# Mutating a nanobody against a HicB family antitoxin

The target was a bacterial HicB family antitoxin from a type II toxin-antitoxin system.

Target sequence: MILDIIVKKTDDGFTAEIPSLKGCESWAHDEETVLDKILEIASFYLKIDTLKKLKLDKARVSKNKSVYKLVVEKEFL

Starting nanobody, numbered sequentially along the chain: QVQLVESGGGLVQAEGSLRLSCLVSGDTSGAKSIGWYRQAPGKQREFVARITKIEVEIYADSVRGRFTISKDNSKKTLYLQMGSLQPEDTAVYYCRLRMDGIYWGQGTQVTVSS

Co-folded model of the target and the binder:
């Protein structure tokens, strides 16, 4: 399963969301922090055991928007 | 006081492999993520890979599939296994810890010859 993480630069920070997970969104002052926060929120939505690692690929980058692919393996579900 | 010491850099031929190590000392109970950055001559320091506190591995596109980040908490050591190395991977590689602040190691040189 592959989920999109949308990170957008704003005037005073960064927002992150996972459109396929309703209400899964966050904000932070920097991109690294907002990404780490949204991943933590997503782990609660997906009920993922931290003993099995998730993988994240940065796929698309534009001026104010980055798209990451969160790879969730079948065995984590 | 937190300290990071990288090792394992060196000269390697293209398509070769190296494993970098980062020994972490001090109190890291507040750690949020740990990872690798690199800086090639004349370029800005760029992200390579990191592990978050929930153990998600994050990679730059340029190294995805060739590099693997891992850690051994019992040895307080972060690793970067680098495979299929290319001359473009030539850089100083830095270990980076994010807690209440940012901590950097001194770096280890990786040189990939053609």
């Amino acid at each position: 399963m592959i989920l999109d993480i949308i990170v957008k630069k704003t005037d005073d920070g960064f927002t992150a969301e996972i459109p396929s997970l309703k209400g899964c969104e966050s904000w932070a002052h920097d991109e690294e922090t907002v990404l780490d926060k949204i991943l933590e929120i997503a782990s609660f939505y997906l009920k993922i055991d931290t003993l099995k690692k998730l993988k994240l690929d940065k796929a698309r980058v534009s001026k104010n928007k980055s798209v990451y692919k969160l790879v969730v393996e079948k065995e984590f579900l | 006081q937190v300290q990071l010491v990288e090792s394992g850099g060196g000269l390697v031929q293209a398509e070769g492999s190296l494993r970098l190590s980062c020994l972490v000392s001090g109190d890291t109970s507040g750690a949020k993520s740990i990872g690798w950055y690199r800086q090639a001559p004349g370029k800005q320091r760029e992200f390579v890979a990191r592990i978050t506190k929930i153990e998600v591995e994050i990679y730059a596109d340029s190294v995805r599939g060739r590099f693997t980040i891992s850690k051994d908490n019992s040895k307080k050591t972060l690793y970067l296994q680098m495979g299929s190395l290319q001359p473009e991977d030539t850089a100083v590689y830095y270990c980076r810890l994010r807690m209440d602040g940012i901590y950097w190691g001194q770096g280890t040189q990786v040189t990939v010859s053609s």

Every structure and binding outcome described here was predicted by computer, and none was measured.

## 1. Glu57 to Phe

Mutating Glu57 to Phe, in the nanobody's CDR2, was expected to weaken binding relative to the starting design. An acid gave way to an aromatic ring, but neither version had a reliable placement on the target, so no contacts could explain the drop. The starting design remained the running best.

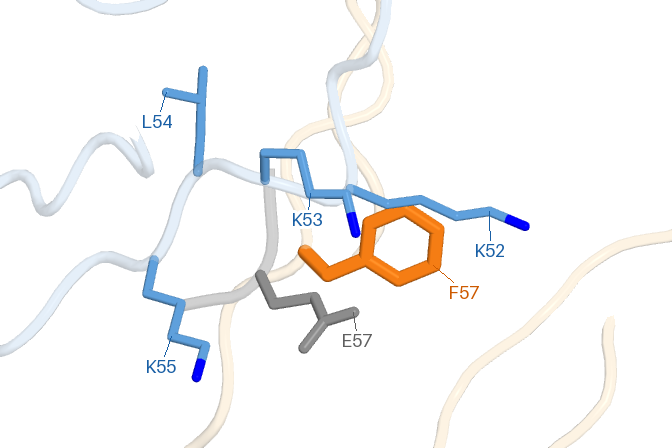
Glu57 to Phe near target Lys52, Lys53, Leu54 and Lys55, with the old side chain in gray, the new one in orange and target residues in blue. Throughout, dashed lines are the polar contacts of just the one model drawn; the discussion ignores those that don't recur across predictions.

## 2. Glu55 to Arg

The predicted effect of Glu55 to Arg, also in CDR2, was roughly neutral. Although this reversed a charge, the binding geometry was uncertain before and after, so the result said little about which charge belonged here. The mutation was not kept.

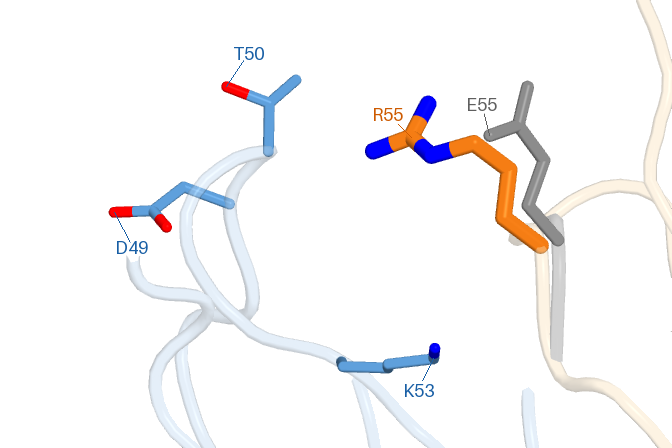
Glu55 to Arg, shown with target Asp49, Thr50 and Lys53.

## 3. Ser33 to Lys

Predicted affinity for the Ser33 to Lys variant went down. A small hydroxyl side chain in CDR1 became a long, positively charged one. With the complex still poorly defined, the cause could not be traced, and Ser33 stayed.

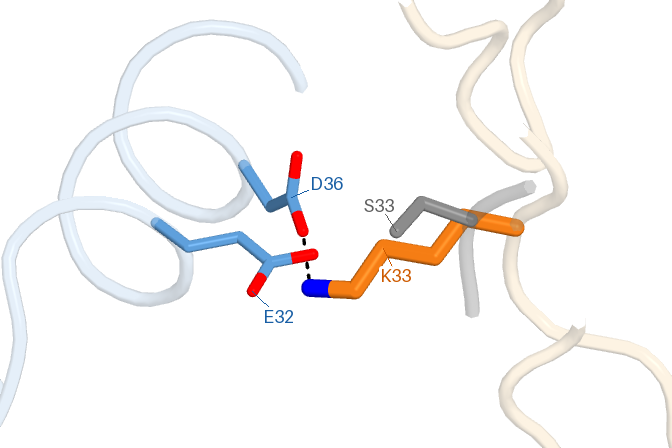
Ser33 to Lys, shown with target Glu32 and Asp36.

## 4. Arg50 to Pro

Arg50 to Pro, at the start of CDR2, was expected to weaken binding. Proline removes the positive charge and restricts the backbone. Either could have mattered, but there was no dependable model of the complex to tell them apart. Arg50 was retained.

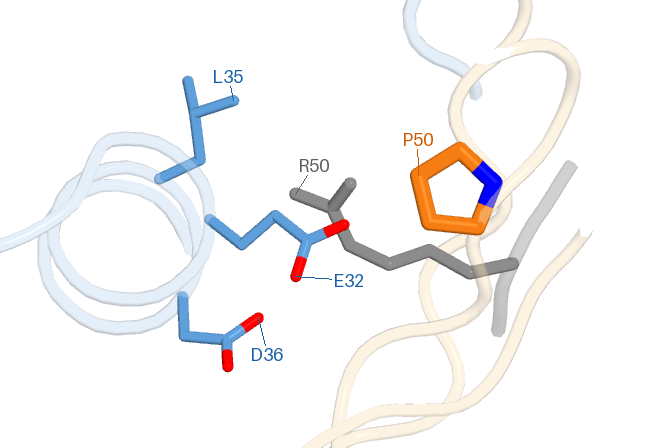
Arg50 to Pro, shown with target Glu32, Leu35 and Asp36.

## 5. Glu57 to Tyr

The computed effect of Glu57 to Tyr on binding was negative. Like phenylalanine, tyrosine put a ring in place of the acid, this time with a hydroxyl attached. The nanobody again lacked a settled position, leaving the decline unexplained, and the variant was dropped.

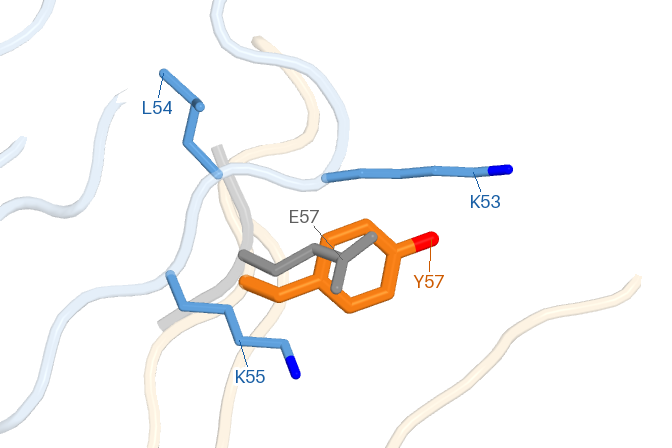
Glu57 to Tyr, shown with target Lys53, Leu54 and Lys55.

## 6. Arg50 to His

Predicted affinity fell for the Arg50 to His variant. Histidine is shorter than arginine and mostly uncharged at neutral pH. Both replacements so far had given up the charge, hinting that it was useful, though no trustworthy contacts backed this up. The starting design stayed in place.

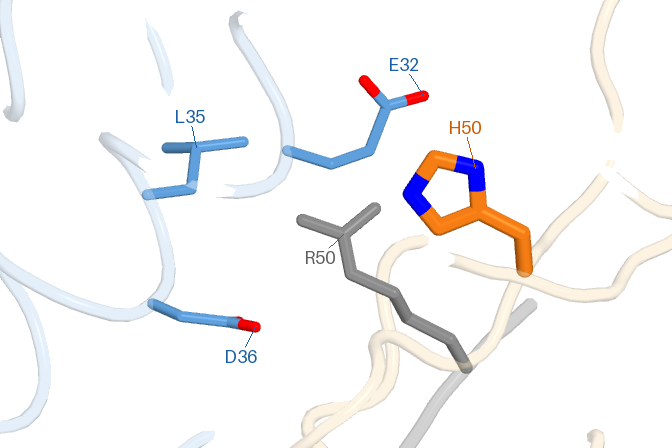
Arg50 to His, shown with target Glu32, Leu35 and Asp36.

## 7. Ile58 to Val

Ile58 to Val was expected to leave binding about as it was. This trimmed one carbon from a CDR2 side chain while keeping it branched and nonpolar. The docking remained uncertain, and Ile58 was retained.

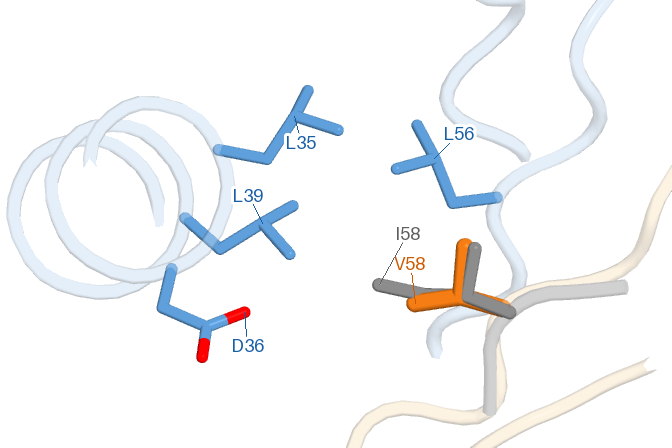
Ile58 to Val, shown with target Leu35, Asp36, Leu39 and Leu56.

## 8. Ile54 to Lys

The predicted effect of Ile54 to Lys, in CDR2, was strongly positive. Where the starting design had no clear placement, this variant settled into a defined one. Lys54 formed a salt bridge with the target's Glu40, on a helix, and rested against its Leu51, in a loop.

Lysine suits such a mixed surface because its hydrocarbon stem can lie along a leucine while its charged tip reaches an acid. That pairing probably helped anchor the nanobody. This variant became the running best.

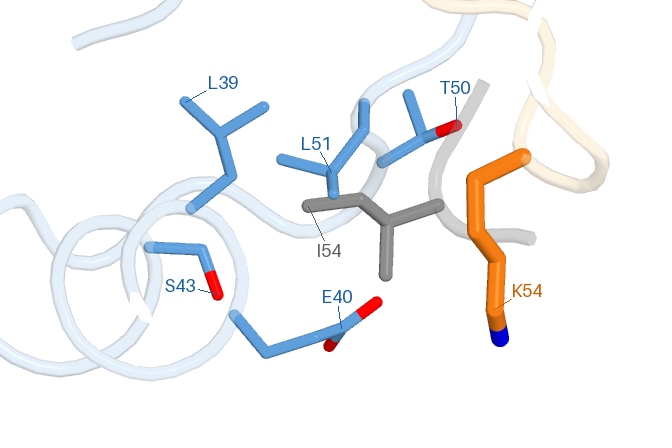
Ile54 to Lys, shown with target Leu39, Glu40, Ser43, Thr50 and Leu51.

## 9. Tyr59 to Gln

Predicted affinity for the Tyr59 to Gln variant went up. In CDR2, Tyr59 had made backbone hydrogen bonds with Leu56 and Lys58 on a target strand. Gln59 kept these and added a hydrogen bond to the target's Asp57, while the nanobody's framework residue Asp61 came into contact with the target's Ala59.

Glutamine's flexible amide can donate a hydrogen bond to a nearby acid, which plausibly reinforced the backbone pairing. The new running best carried Lys54 and Gln59.

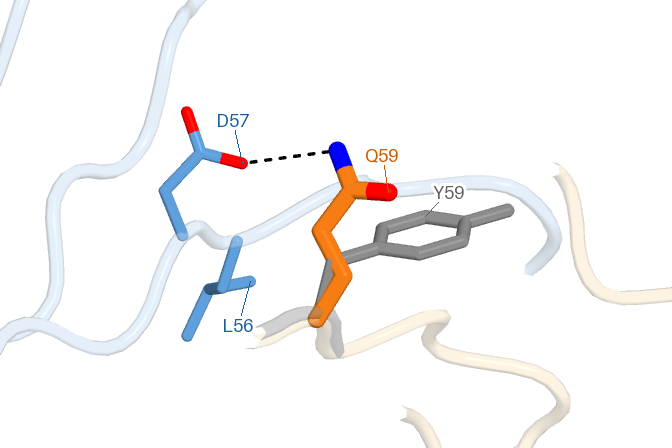
Tyr59 to Gln, shown with target Leu56 and Asp57.

## 10. Ser33 to Arg

Ser33 to Arg was expected to weaken binding sharply. Ser33 had hydrogen bonded to the target's Glu32. Arg33 lay against that residue and formed salt bridges with both it and the target's Asp36, which might look like progress.

Elsewhere, however, Arg98 in CDR3 lost its salt bridge and close contact with Glu32, and the nanobody's Ile58 lost touch with the target's Leu35. The bulky arginine seems to have crowded a site that other basic residues already served. Ser33 was kept.

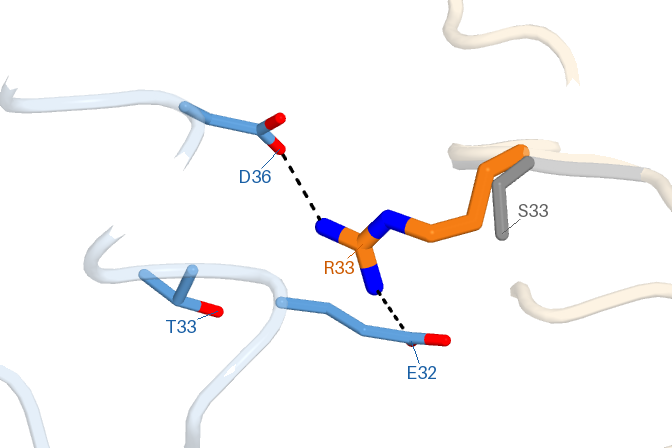
Ser33 to Arg, shown with target Glu32, Thr33 and Asp36.

## 11. Arg96 to Met

The modelled effect of Arg96 to Met, in CDR3, was strongly negative. Arg96 had formed a salt bridge with the target's Glu32. Methionine is also long and flexible but has no charge, and with it the nanobody could no longer be placed reliably. The salt bridge likely helped hold the complex together, and Arg96 stayed.

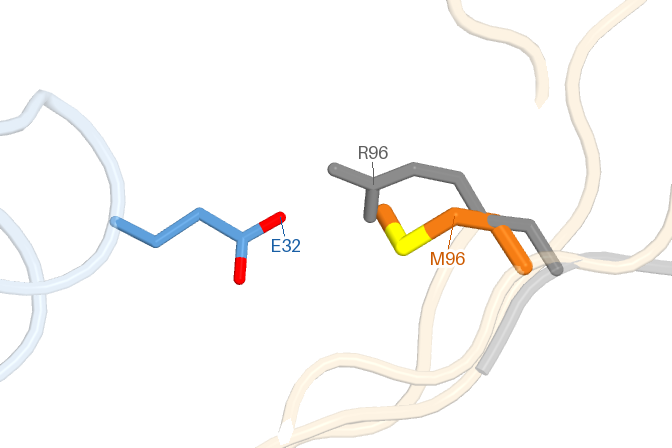
Arg96 to Met, shown with target Glu32.

## 12. Ile58 to Thr

Predicted affinity dropped steeply for the Ile58 to Thr variant. Ile58 had nestled among the target's Leu35, Leu56 and Tyr68, whereas Thr58 reached only Leu56 and Tyr68. The nanobody's Val56 picked up a contact with the target's Leu56, but its Glu55 lost a backbone hydrogen bond to the target's Lys53.

Threonine probably suffered from bringing a hydroxyl into a greasy patch. Similarly sized but nonpolar valine had been about neutral, although that comparison came from an uncertain complex. The running best was unchanged.

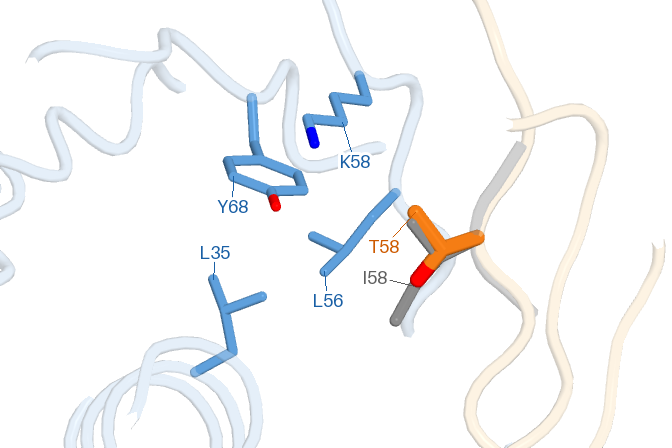
Ile58 to Thr, shown with target Leu35, Leu56, Lys58 and Tyr68.

## 13. Glu57 to Phe

Glu57 to Phe, now made alongside Lys54 and Gln59, was expected to improve binding. Both side chains allowed backbone hydrogen bonds with the target's Leu54 and Leu56, but Glu57 had leaned on the target's Lys55, while Phe57 lay against its Lys53. The nanobody's Ile58 lost contact with the target's Leu35, so that loss alone was evidently tolerable.

An aromatic ring can cover a lysine's hydrocarbon stem, which may explain the gain. Phenylalanine and tyrosine had both fared worse in the starting design, suggesting that a ring paid off only once CDR2 was seated. Phe57 joined the running best.

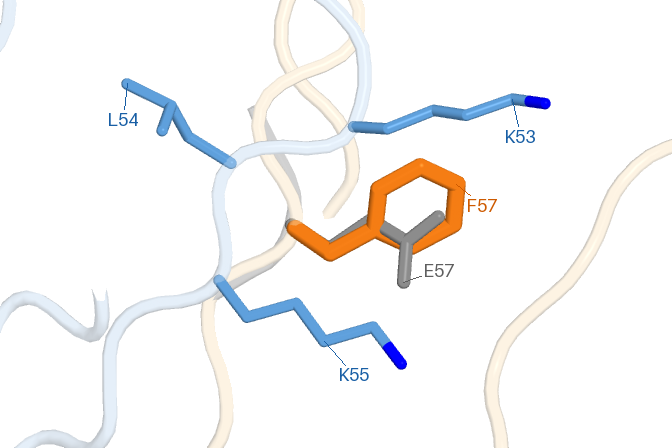
Glu57 to Phe, shown with target Lys53, Leu54 and Lys55.

## 14. Lys54 to Ile

The predicted effect of reverting Lys54 to Ile was strongly negative. Isoleucine still touched the target's Leu51 but could not make the salt bridge with its Glu40. Since the nonpolar contact survived, the charge appeared to be lysine's main contribution, even with Phe57 and Gln59 present. Lys54 was retained.

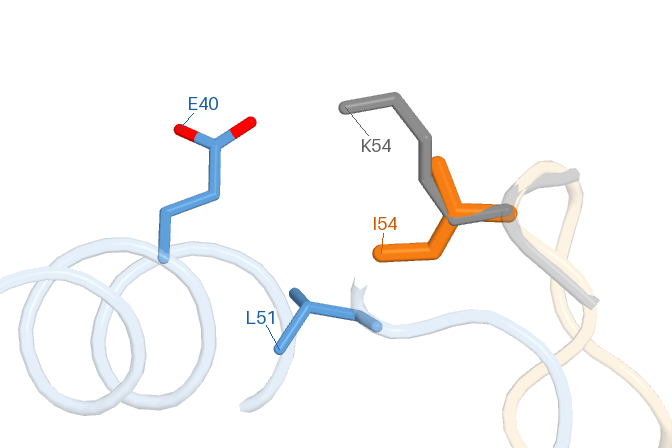
Lys54 to Ile, shown with target Glu40 and Leu51.

## 15. Ser33 to Lys

Predicted affinity for the Ser33 to Lys variant, built on the current running best, went far down. Serine's hydrogen bond to the target's Glu32 gave way to a complex with no dependable arrangement. Together with the earlier lysine and arginine results, this suggested that a long, basic side chain fitted poorly here despite the nearby acids. Ser33 stayed.

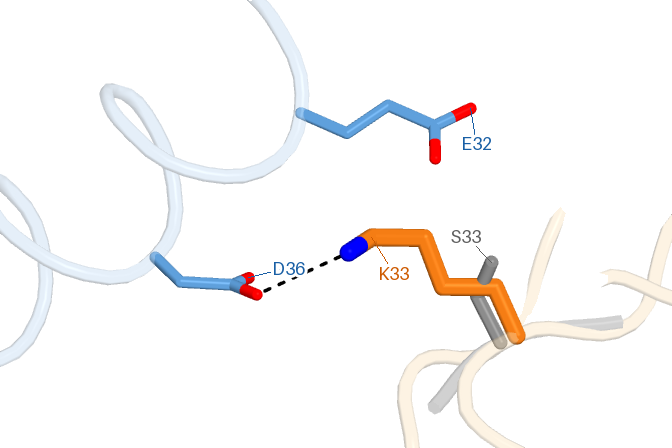
Ser33 to Lys, shown with target Glu32 and Asp36.

## 16. Arg50 to Ile

Arg50 to Ile was expected to weaken binding greatly. Arg50 had lain against the target's Glu32 and formed a salt bridge with it. The variant docked differently, with Ile50 touching the target's Glu40 instead.

Isoleucine, proline and histidine all lack arginine's reach and stable positive charge, and all fared worse. The link to Glu32 therefore probably helped set the nanobody's orientation. Arg50 was kept.

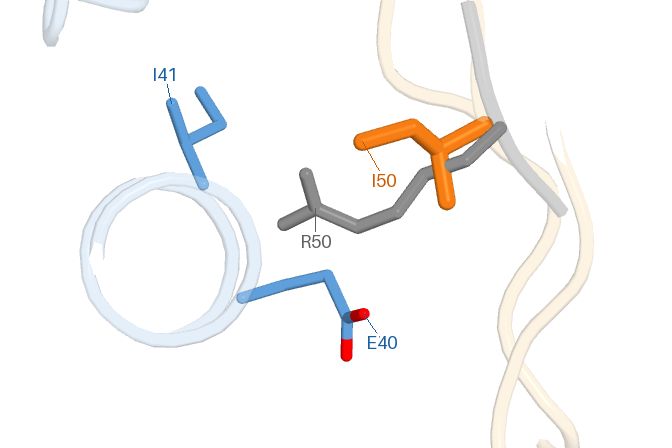
Arg50 to Ile, with the old binder laid onto the new pose, shown with target Glu40 and Ile41.

## 17. Gln59 to Tyr

The computed effect of reverting Gln59 to Tyr was negative. The backbone hydrogen bonds to the target's Leu56 and Lys58 survived, but the hydrogen bond to its Asp57 disappeared. The nanobody's Asp61 also no longer sat close to Asp57, yet easing that like-charge approach was apparently not enough to compensate. This supported a role for glutamine's amide, and Gln59 stayed.

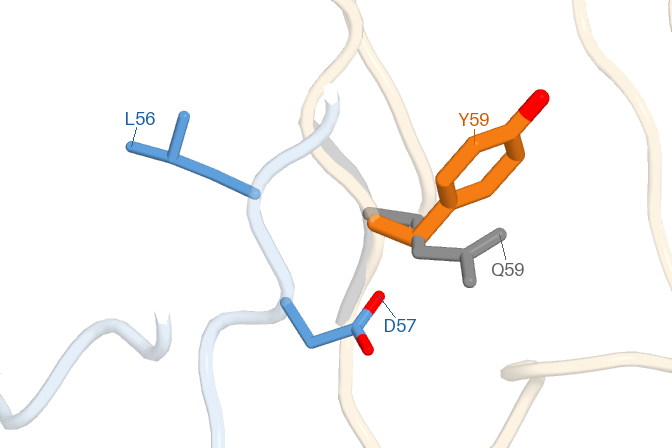
Gln59 to Tyr, shown with target Leu56 and Asp57.

## The final design

The best design overall was variant 13, which carried Ile54 to Lys, Glu57 to Phe and Tyr59 to Gln, all in CDR2. It had a confidently modelled interface and was predicted to bind far better than the starting nanobody.

Final sequence: QVQLVESGGGLVQAEGSLRLSCLVSGDTSGAKSIGWYRQAPGKQREFVARITKKEVFIQADSVRGRFTISKDNSKKTLYLQMGSLQPEDTAVYYCRLRMDGIYWGQGTQVTVSS

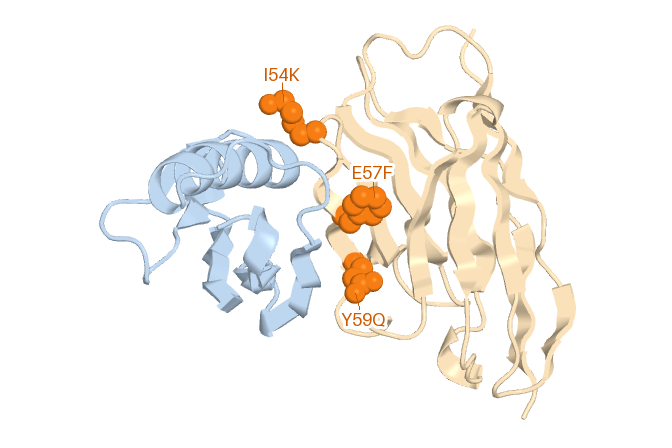
The final complex, with the target in pale blue, the nanobody in pale orange and the side chains that differ from the start as orange spheres.

## What this target wants from a binder

The predictions favored well-placed positive charges facing the target's acidic helix. Nanobody Lys54 paired with Glu40, while Arg50, Arg96 and Arg98 converged on Glu32, with Arg98 also reaching Asp30. Beside them, position 33 did best as a small, polar serine.

They also favored a CDR2 that paired backbone to backbone with the target from Lys53 to Lys58, through nanobody positions 55, 57 and 59 and framework Asp61. Along this stretch, the preferred side chains were glutamine at 59, to hydrogen bond with the target's Asp57, and phenylalanine at 57, against the target's Lys53, once the loop was seated. Position 58 suited a nonpolar residue facing the target's Leu56 and Tyr68.

Other contacts in the final model were not tested in a well-defined complex. Nanobody Val56 met the target's Leu39, Leu51 and Leu54, and Phe47 met its Lys58, while nanobody Glu55 and Arg64 formed salt bridges with the target's Lys52 and Asp57, respectively.

The predictions argued against removing the positive charge at nanobody position 50, 54 or 96, putting polar threonine at 58, or adding a long, basic side chain at 33, where even new salt bridges came with weaker predicted binding.